Side-chain swaps in a nanobody against an LprI domain protein

The target was the lysozyme inhibitor LprI N-terminal domain-containing protein from Methylobacteriaceae.

Target sequence, possibly a single domain of the protein: MRYRRSLAALLLALPSAAPAAEGTCARDLLVAQSSQRVAIDRLEALGDNEADRCRGWRQHVDTMRRAATVYGRCLTGQERAERLAQVQGSEREFGELLRTRCRGK

Starting nanobody, numbered sequentially along the chain: QVQLVESGGGSVQAGGSLRLSCAASGYTFSINAMGWFRQAPGKEREGVAALSGSSGSTYYADSVKGRFTVSLDNAKNTVYLQMNSLKPEDTALYYCAAGQFLSPRGPFEEYFFYWGQGTQVTVSA

Computed backbone of the complex, before any changes:
Amino acid sequence: MRYRRSLAALLLALPSAAPAAEGTCARDLLVAQSSQRVAIDRLEALGDNEADRCRGWRQHVDTMRRAATVYGRCLTGQERAERLAQVQGSEREFGELLRTRCRGK
Amino acid sequence: QVQLVESGGGSVQAGGSLRLSCAASGYTFSINAMGWFRQAPGKEREGVAALSGSSGSTYYADSVKGRFTVSLDNAKNTVYLQMNSLKPEDTALYYCAAGQFLSPRGPFEEYFFYWGQGTQVTVSA
Repeated sequence: MRYRRSLAALLLALPSAAPAAEGTCARDLLVAQSSQRVAIDRLEALGDNEADRCRGWRQHVDTMRRAATVYGRCLTGQERAERLAQVQGSEREFGELLRTRCRGK
Repeated sequence: QVQLVESGGGSVQAGGSLRLSCAASGYTFSINAMGWFRQAPGKEREGVAALSGSSGSTYYADSVKGRFTVSLDNAKNTVYLQMNSLKPEDTALYYCAAGQFLSPRGPFEEYFFYWGQGTQVTVSA
């Protein structure tokens, strides 16, 4: 019998490499969520030094990008859409900040 | 996508009160702070009051503590600024802004990515 929703059925058309058992989505999702919280704490700890701020903003973009990869791979449906919107929005916003404040000429 | 519209500005005599409103639409999950900045003629824009959605923490500039109150109505996606005991020094263009977080050290403009067009508040002696 075919379980039609999932996606998997739908996503099925793309037989991606299965993750290793230790790299399961349950673990990866917990790490991504924790990384998001840590990223906000890092932003709050930044001082006034311009080089430190730019480095911190780049780190934030990288963290959001990595989280987006996990959420896109491991979530489905409305939850995936919401989580991606959050982290990709943040990635985009801090990416613009980097371009305007941290670029040489 | 996110749009902020201020209202409630106007002219009032010193000692009076005004309530500013900022209606947000298109809100996203990346927004977790809302607040008010102001810019008086010839001065730099400054943070006035702000609120964190996740912690409920608030910020007030020293010049407005005890006189201004910021609040959020989640059902209407609207943030308010109640301004009491107004002084001529409060005369400014008031902006609503939204961003990803509110630092314990205050609202830093670079972290507020969405802004309204501003509403004028004028306090006459």

Every structure and binding effect here was predicted from modelled interfaces, and none was measured.

Step 1. We began in the binder's CDR3 with p.Ser103Phe, and predicted binding was stronger than for the starting design. The serine had only grazed the target's Glu44, whereas the ring lay against Ile40, Leu43 and Glu44, probably helping by covering greasy helix surface. Nearby, the binder's Phe101 traded Glu44 for Phe94, and its Arg105 gained a backbone hydrogen bond to Glu44. This variant became the current lead.

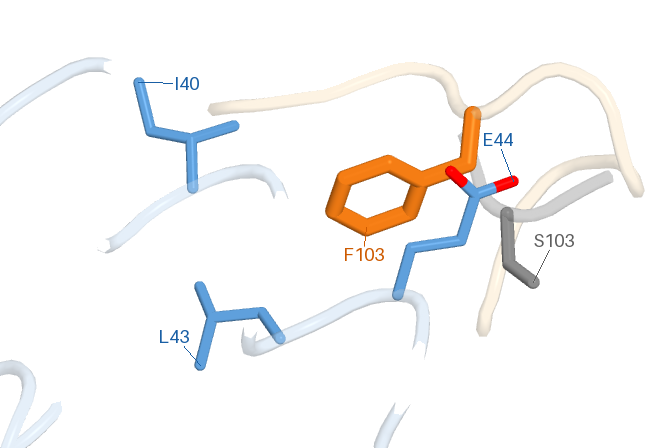
The p.Ser103Phe swap beside Ile40, Leu43 and Glu44, with the old side chain gray, the new one orange and the target's residues blue. Throughout, dashed lines are the polar contacts of just the one model drawn; some don't hold up in repeat predictions, and the text doesn't count them.

Step 2. Next came p.Phe101Asp, also in CDR3, which the model judged detrimental to binding relative to the current lead. The phenylalanine had nestled among the target's Ile40, Leu43, His60 and Phe94. Aspartate gave up those contacts and brought a negative charge close to the target's Glu44, so lost packing and repulsion may both have contributed. We kept phenylalanine.

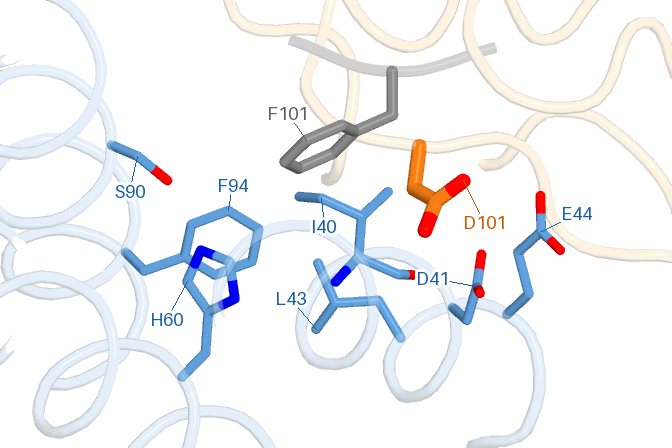
The p.Phe101Asp swap with target residues Ile40, Leu43, Glu44, His60 and Phe94.

Step 3. With p.Phe113Asp, further along CDR3, binding was expected to be far poorer. The ring had rested on the target's Glu93, Phe94 and Leu97, and the variant could not be placed reliably, leaving no new contacts to inspect. Presumably a small acid was a poor match for hydrophobic side chains flanked by another acid. The swap was dropped.

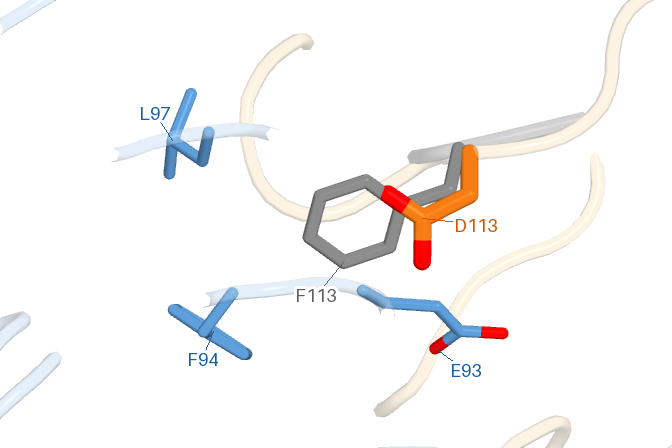
The p.Phe113Asp variant laid onto the earlier pose, near the target's Glu93, Phe94 and Leu97.

Step 4. In the model, p.Glu110Val appeared to leave the binder much worse at binding. This CDR3 glutamate had formed a salt bridge with the target's Arg53, which uncharged valine cannot do. No trustworthy pose emerged, so the importance of that charge pair was an inference. Glutamate stayed.

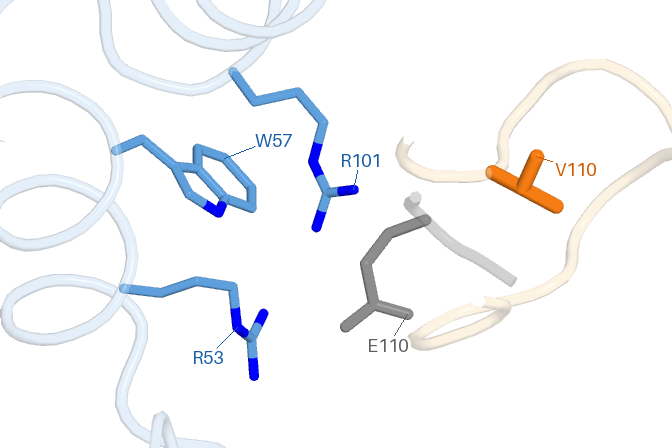
The p.Glu110Val swap with target residues Arg53, Trp57 and Arg101.

Step 5. According to the prediction, the p.Gln100Phe variant bound better than the current lead. The CDR3 glutamine had hydrogen-bonded to the target's Ser90 and Glu93 and touched Phe94. Phenylalanine gave up those bonds and lay along Gly89, Ser90 and Glu93. Glycine leaves a helix surface open, which may have suited a flat ring. CDR1 also adjusted: Tyr27 and Ser30 replaced Phe29 against the target's Ala85, and Ser30 lost its hydrogen bond to Glu93. We carried the swap forward.

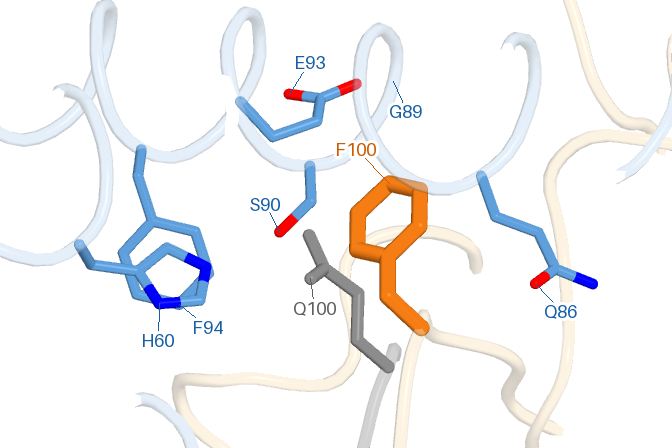
The p.Gln100Phe swap with target residues Gln86, Gly89, Ser90, Glu93 and Phe94.

Step 6. For p.Tyr111Asn, computed binding strength was far below that of the current lead. This CDR3 tyrosine had done two jobs, hydrogen-bonding to the target's Trp57 and pressing its ring against Trp57 and Phe94. Asparagine can make hydrogen bonds too, but probably lacked the reach and the aromatic surface. The model found no dependable placement, and we retained tyrosine.

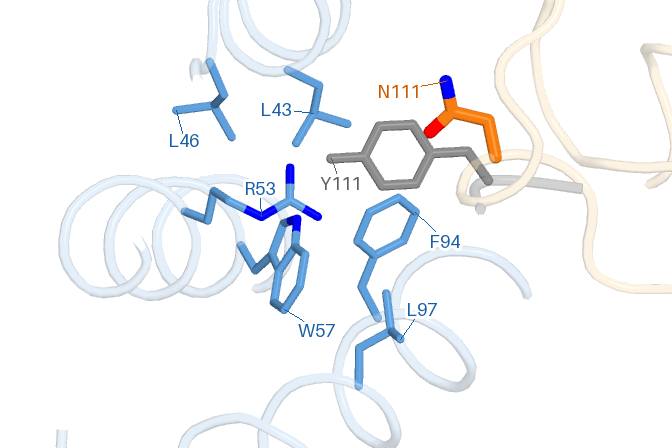
The p.Tyr111Asn variant laid onto the earlier pose, near the target's Trp57, Phe94 and Leu97.

Step 7. At the same position, p.Tyr111Asp was predicted to be highly detrimental to binding. Again the pose was uncertain. Aspartate is as short as asparagine and would also put a charge beside the target's Trp57 and Phe94. Since the neutral amide had also fared badly, charge alone was unlikely to be the explanation. The current lead stood.

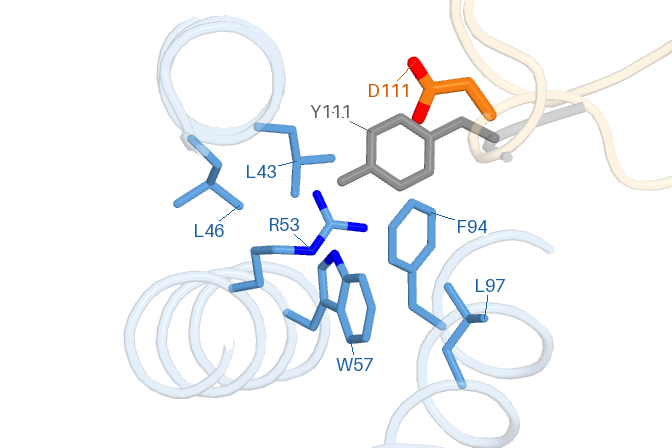
The p.Tyr111Asp variant laid onto the earlier pose, with target residues Arg53, Trp57 and Phe94.

Step 8. With p.Tyr111Trp, the model expected much poorer binding. It gave no reliable pose either, even though the residue was still aromatic. Tryptophan is bulkier and has no hydroxyl, so the site by the target's Trp57 seemed to call for tyrosine's particular shape and hydrogen bonding. We set this swap aside.

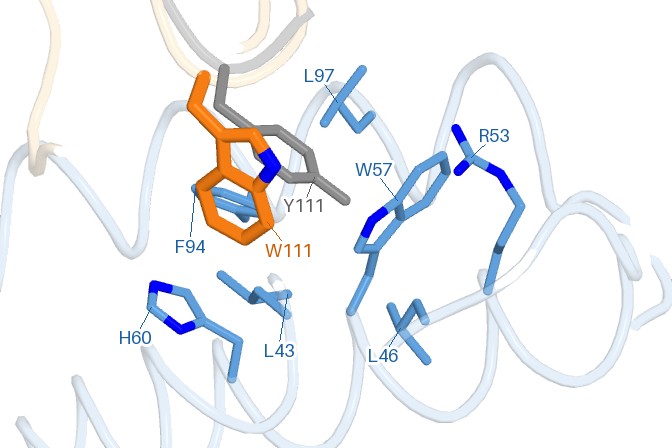
The p.Tyr111Trp variant laid onto the earlier pose, among the target's Leu43, Trp57, His60 and Phe94.

Step 9. Over in CDR1, p.Ile31Thr appeared in the model to make the nanobody a better binder. Isoleucine had hardly reached the target's Gln86. With threonine, the residue sat against Glu82 and made a backbone hydrogen bond to Gln86. A smaller, more polar side chain may have let the loop settle onto this polar stretch of helix. The binder's Tyr111 also picked up Leu97, while its Phe108 left Glu44. Thr31 joined the current lead.

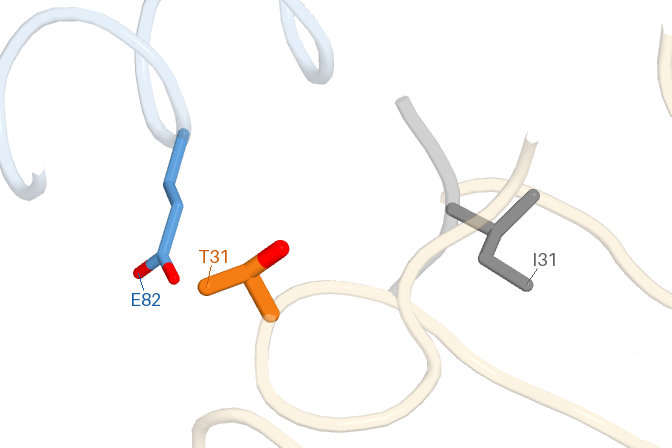
The p.Ile31Thr swap near the target's Glu82, with the old binder laid onto the new pose.

Step 10. The p.Tyr111Asp swap came up again, now alongside Thr31, and the variant was predicted to bind far worse than the current lead. Here the tyrosine had touched the target's Leu97 as well as Trp57 and Phe94, with its hydrogen bond to Trp57 intact. Aspartate once more left the placement unresolved, suggesting that the CDR1 change had not eased the reliance on tyrosine, which we kept.

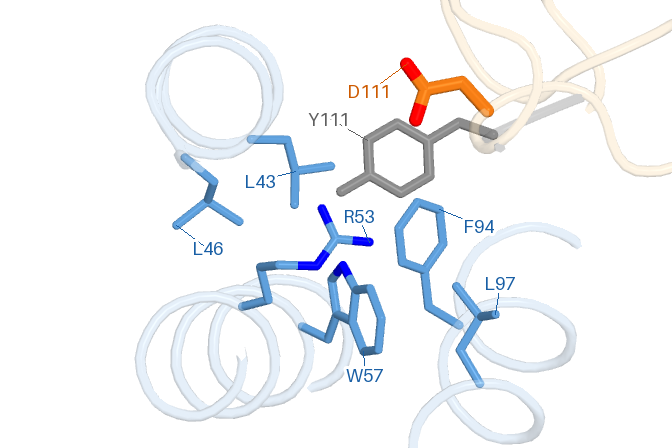
The p.Tyr111Asp variant of the Thr31 design laid onto the earlier pose, near the target's Trp57, Phe94 and Leu97.

Step 11. For p.Thr28Lys, in CDR1, predicted binding strength was about level with the current lead. Neither threonine nor lysine made a lasting contact with the target, so the added charge apparently found no partner. Elsewhere, the binder's Phe108 returned to Glu44. The swap was not adopted.

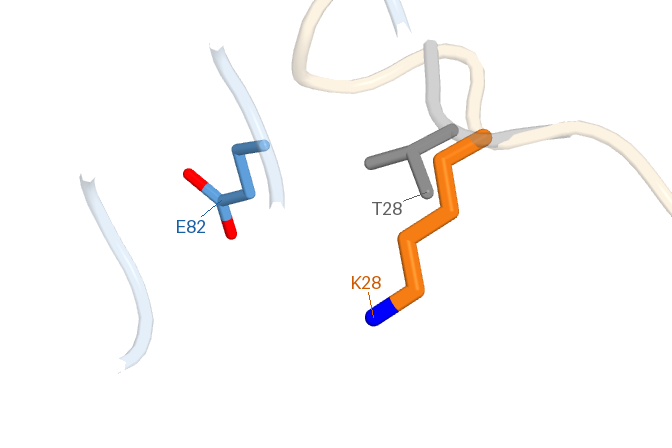
The p.Thr28Lys swap, shown with the target's Glu82.

Step 12. Back in CDR3, p.Phe101Tyr was computed to be roughly neutral for binding. Tyrosine preserved the ring's contacts with the target's Ile40, Leu43 and Phe94, reached His60, and added hydrogen bonds to His60 and Ser90. Those bonds may only have repaid the cost of taking a hydroxyl out of water. Taken with the aspartate result, this pointed to the ring as what mattered. We stayed with phenylalanine.

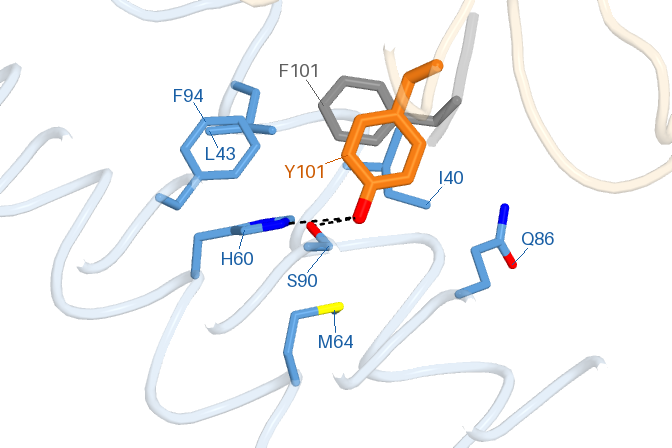
The p.Phe101Tyr swap with target residues Ile40, Leu43, His60, Ser90 and Phe94.

Step 13. With p.Phe100Ile, binding was predicted to be far poorer. In the current lead, Phe100 lay along the target's Gln86, Gly89, Ser90 and Glu93, with a backbone hydrogen bond to Gln86. Isoleucine met Ile40 and Phe94 instead. Meanwhile the binder's Phe101 lost Phe94, and its Arg105 lost packing and a backbone hydrogen bond with Glu44. The branched side chain seemed to intrude on its neighbour's site, and was discarded.

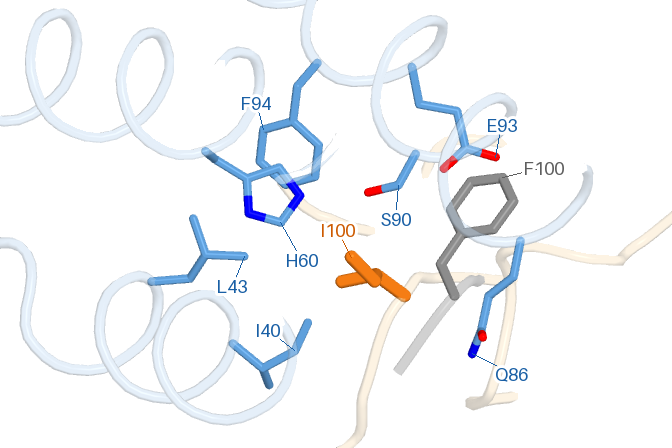
The p.Phe100Ile swap with target residues Ile40, Gln86, Ser90, Glu93 and Phe94.

Step 14. In the model, p.Phe113Val left the nanobody much worse at binding. No convincing pose was found. Valine is hydrophobic, but was probably too short to span the target's Glu93, Phe94 and Leu97 as the ring had. With aspartate also disfavored, the common factor looked to be the loss of a broad nonpolar face. Phe113 remained.

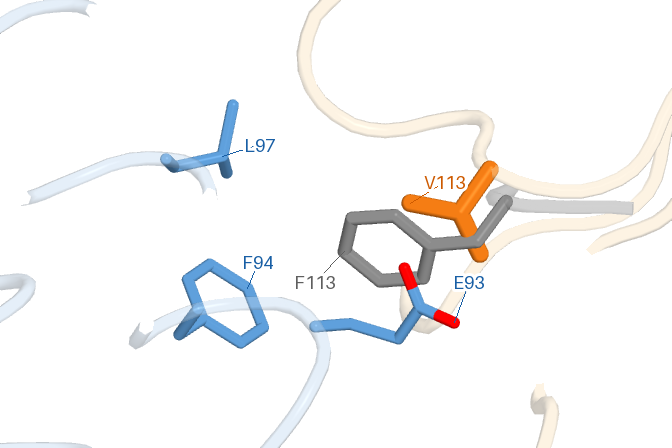
The p.Phe113Val swap with target residues Glu93, Phe94 and Leu97.

Step 15. According to the prediction, the p.Phe100Trp variant bound far worse than the current lead. The larger ring left the surface around the target's Gly89 for Ile40, His60, Ser90 and Phe94, and the binder shifted. As with isoleucine, its Phe101 lost Phe94 and its Arg105 no longer lay against Glu44. Both replacements apparently competed for the space used by Phe101, so we kept Phe100.

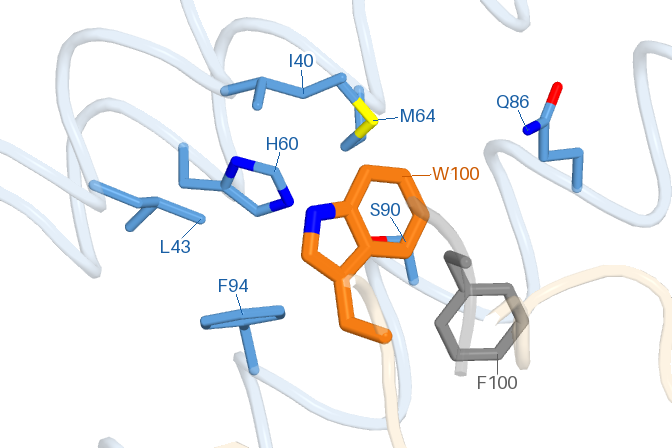
The p.Phe100Trp swap with target residues Ile40, His60, Ser90 and Phe94.

Step 16. For p.Phe103Lys, modelled binding strength was far lower than for the current lead. The ring had covered the target's Ile40, Leu43 and Glu44, but lysine only brushed Leu43, Glu44 and the loop residue Leu46. A positive charge near Glu44 might have looked attractive, yet the binder moved and its Arg105 lost its salt bridge, packing and backbone hydrogen bond there. Like serine, lysine seemed to leave the hydrophobic patch poorly covered, and it was not kept.

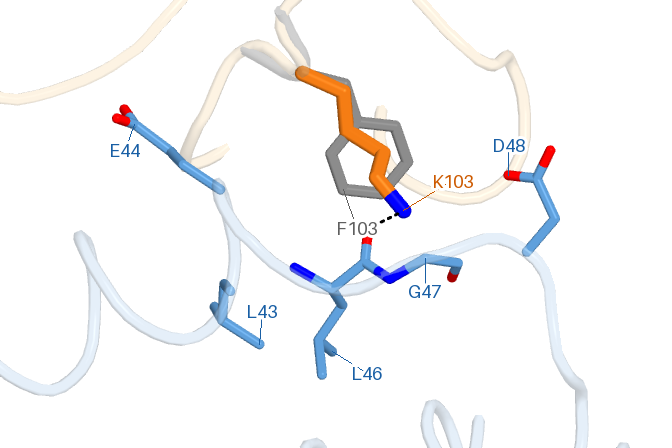
The p.Phe103Lys swap near the target's Leu43, Glu44 and Leu46, with the old binder laid onto the new pose.

The best design overall was therefore p.Ile31Thr + p.Gln100Phe + p.Ser103Phe. It was predicted to bind far better than the starting nanobody, with a confidently modelled interface, although whether it really binds is unknown.

Final sequence: QVQLVESGGGSVQAGGSLRLSCAASGYTFSTNAMGWFRQAPGKEREGVAALSGSSGSTYYADSVKGRFTVSLDNAKNTVYLQMNSLKPEDTALYYCAAGFFLFPRGPFEEYFFYWGQGTQVTVSA

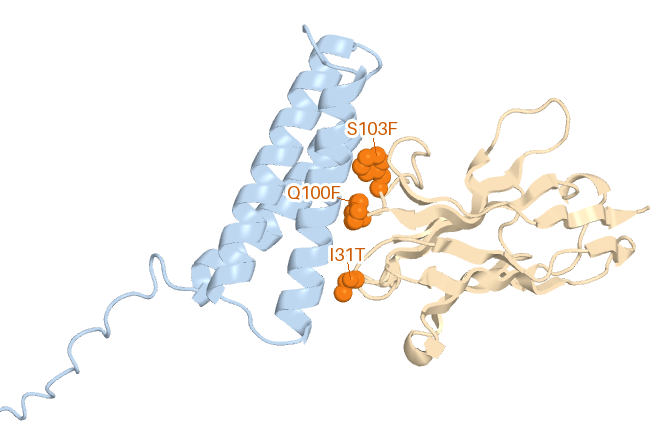
The whole final complex, with the target pale blue, the binder pale orange and the side chains that differ from the start as orange spheres.

So what did this target want from a binder? The predictions favored a CDR3 that laid well-fitted aromatic rings across its helices: Phe100 along the target's Gly89 and Ser90, phenylalanine or tyrosine at 101 against Ile40, Leu43 and Phe94, Phe103 over Ile40, Leu43 and Glu44, Tyr111 at Trp57, and Phe113 across Glu93, Phe94 and Leu97.

Among the polar contacts, they favored keeping the binder's Glu110 paired with the target's Arg53, and a small polar threonine at 31 beside Glu82 and Gln86. The binder's Arg105 and Tyr114 bonded to Glu44 and Glu93 respectively, though neither was swapped to test its contribution.

The predictions argued against replacing those rings with small or charged side chains, removing the acid at 110, putting isoleucine at 100, or enlarging 100 or 111 to tryptophan. An extra hydroxyl at 101 or a charge at 28 brought no clear predicted gain. Above all, they favored rings of the size and shape that each patch could accommodate.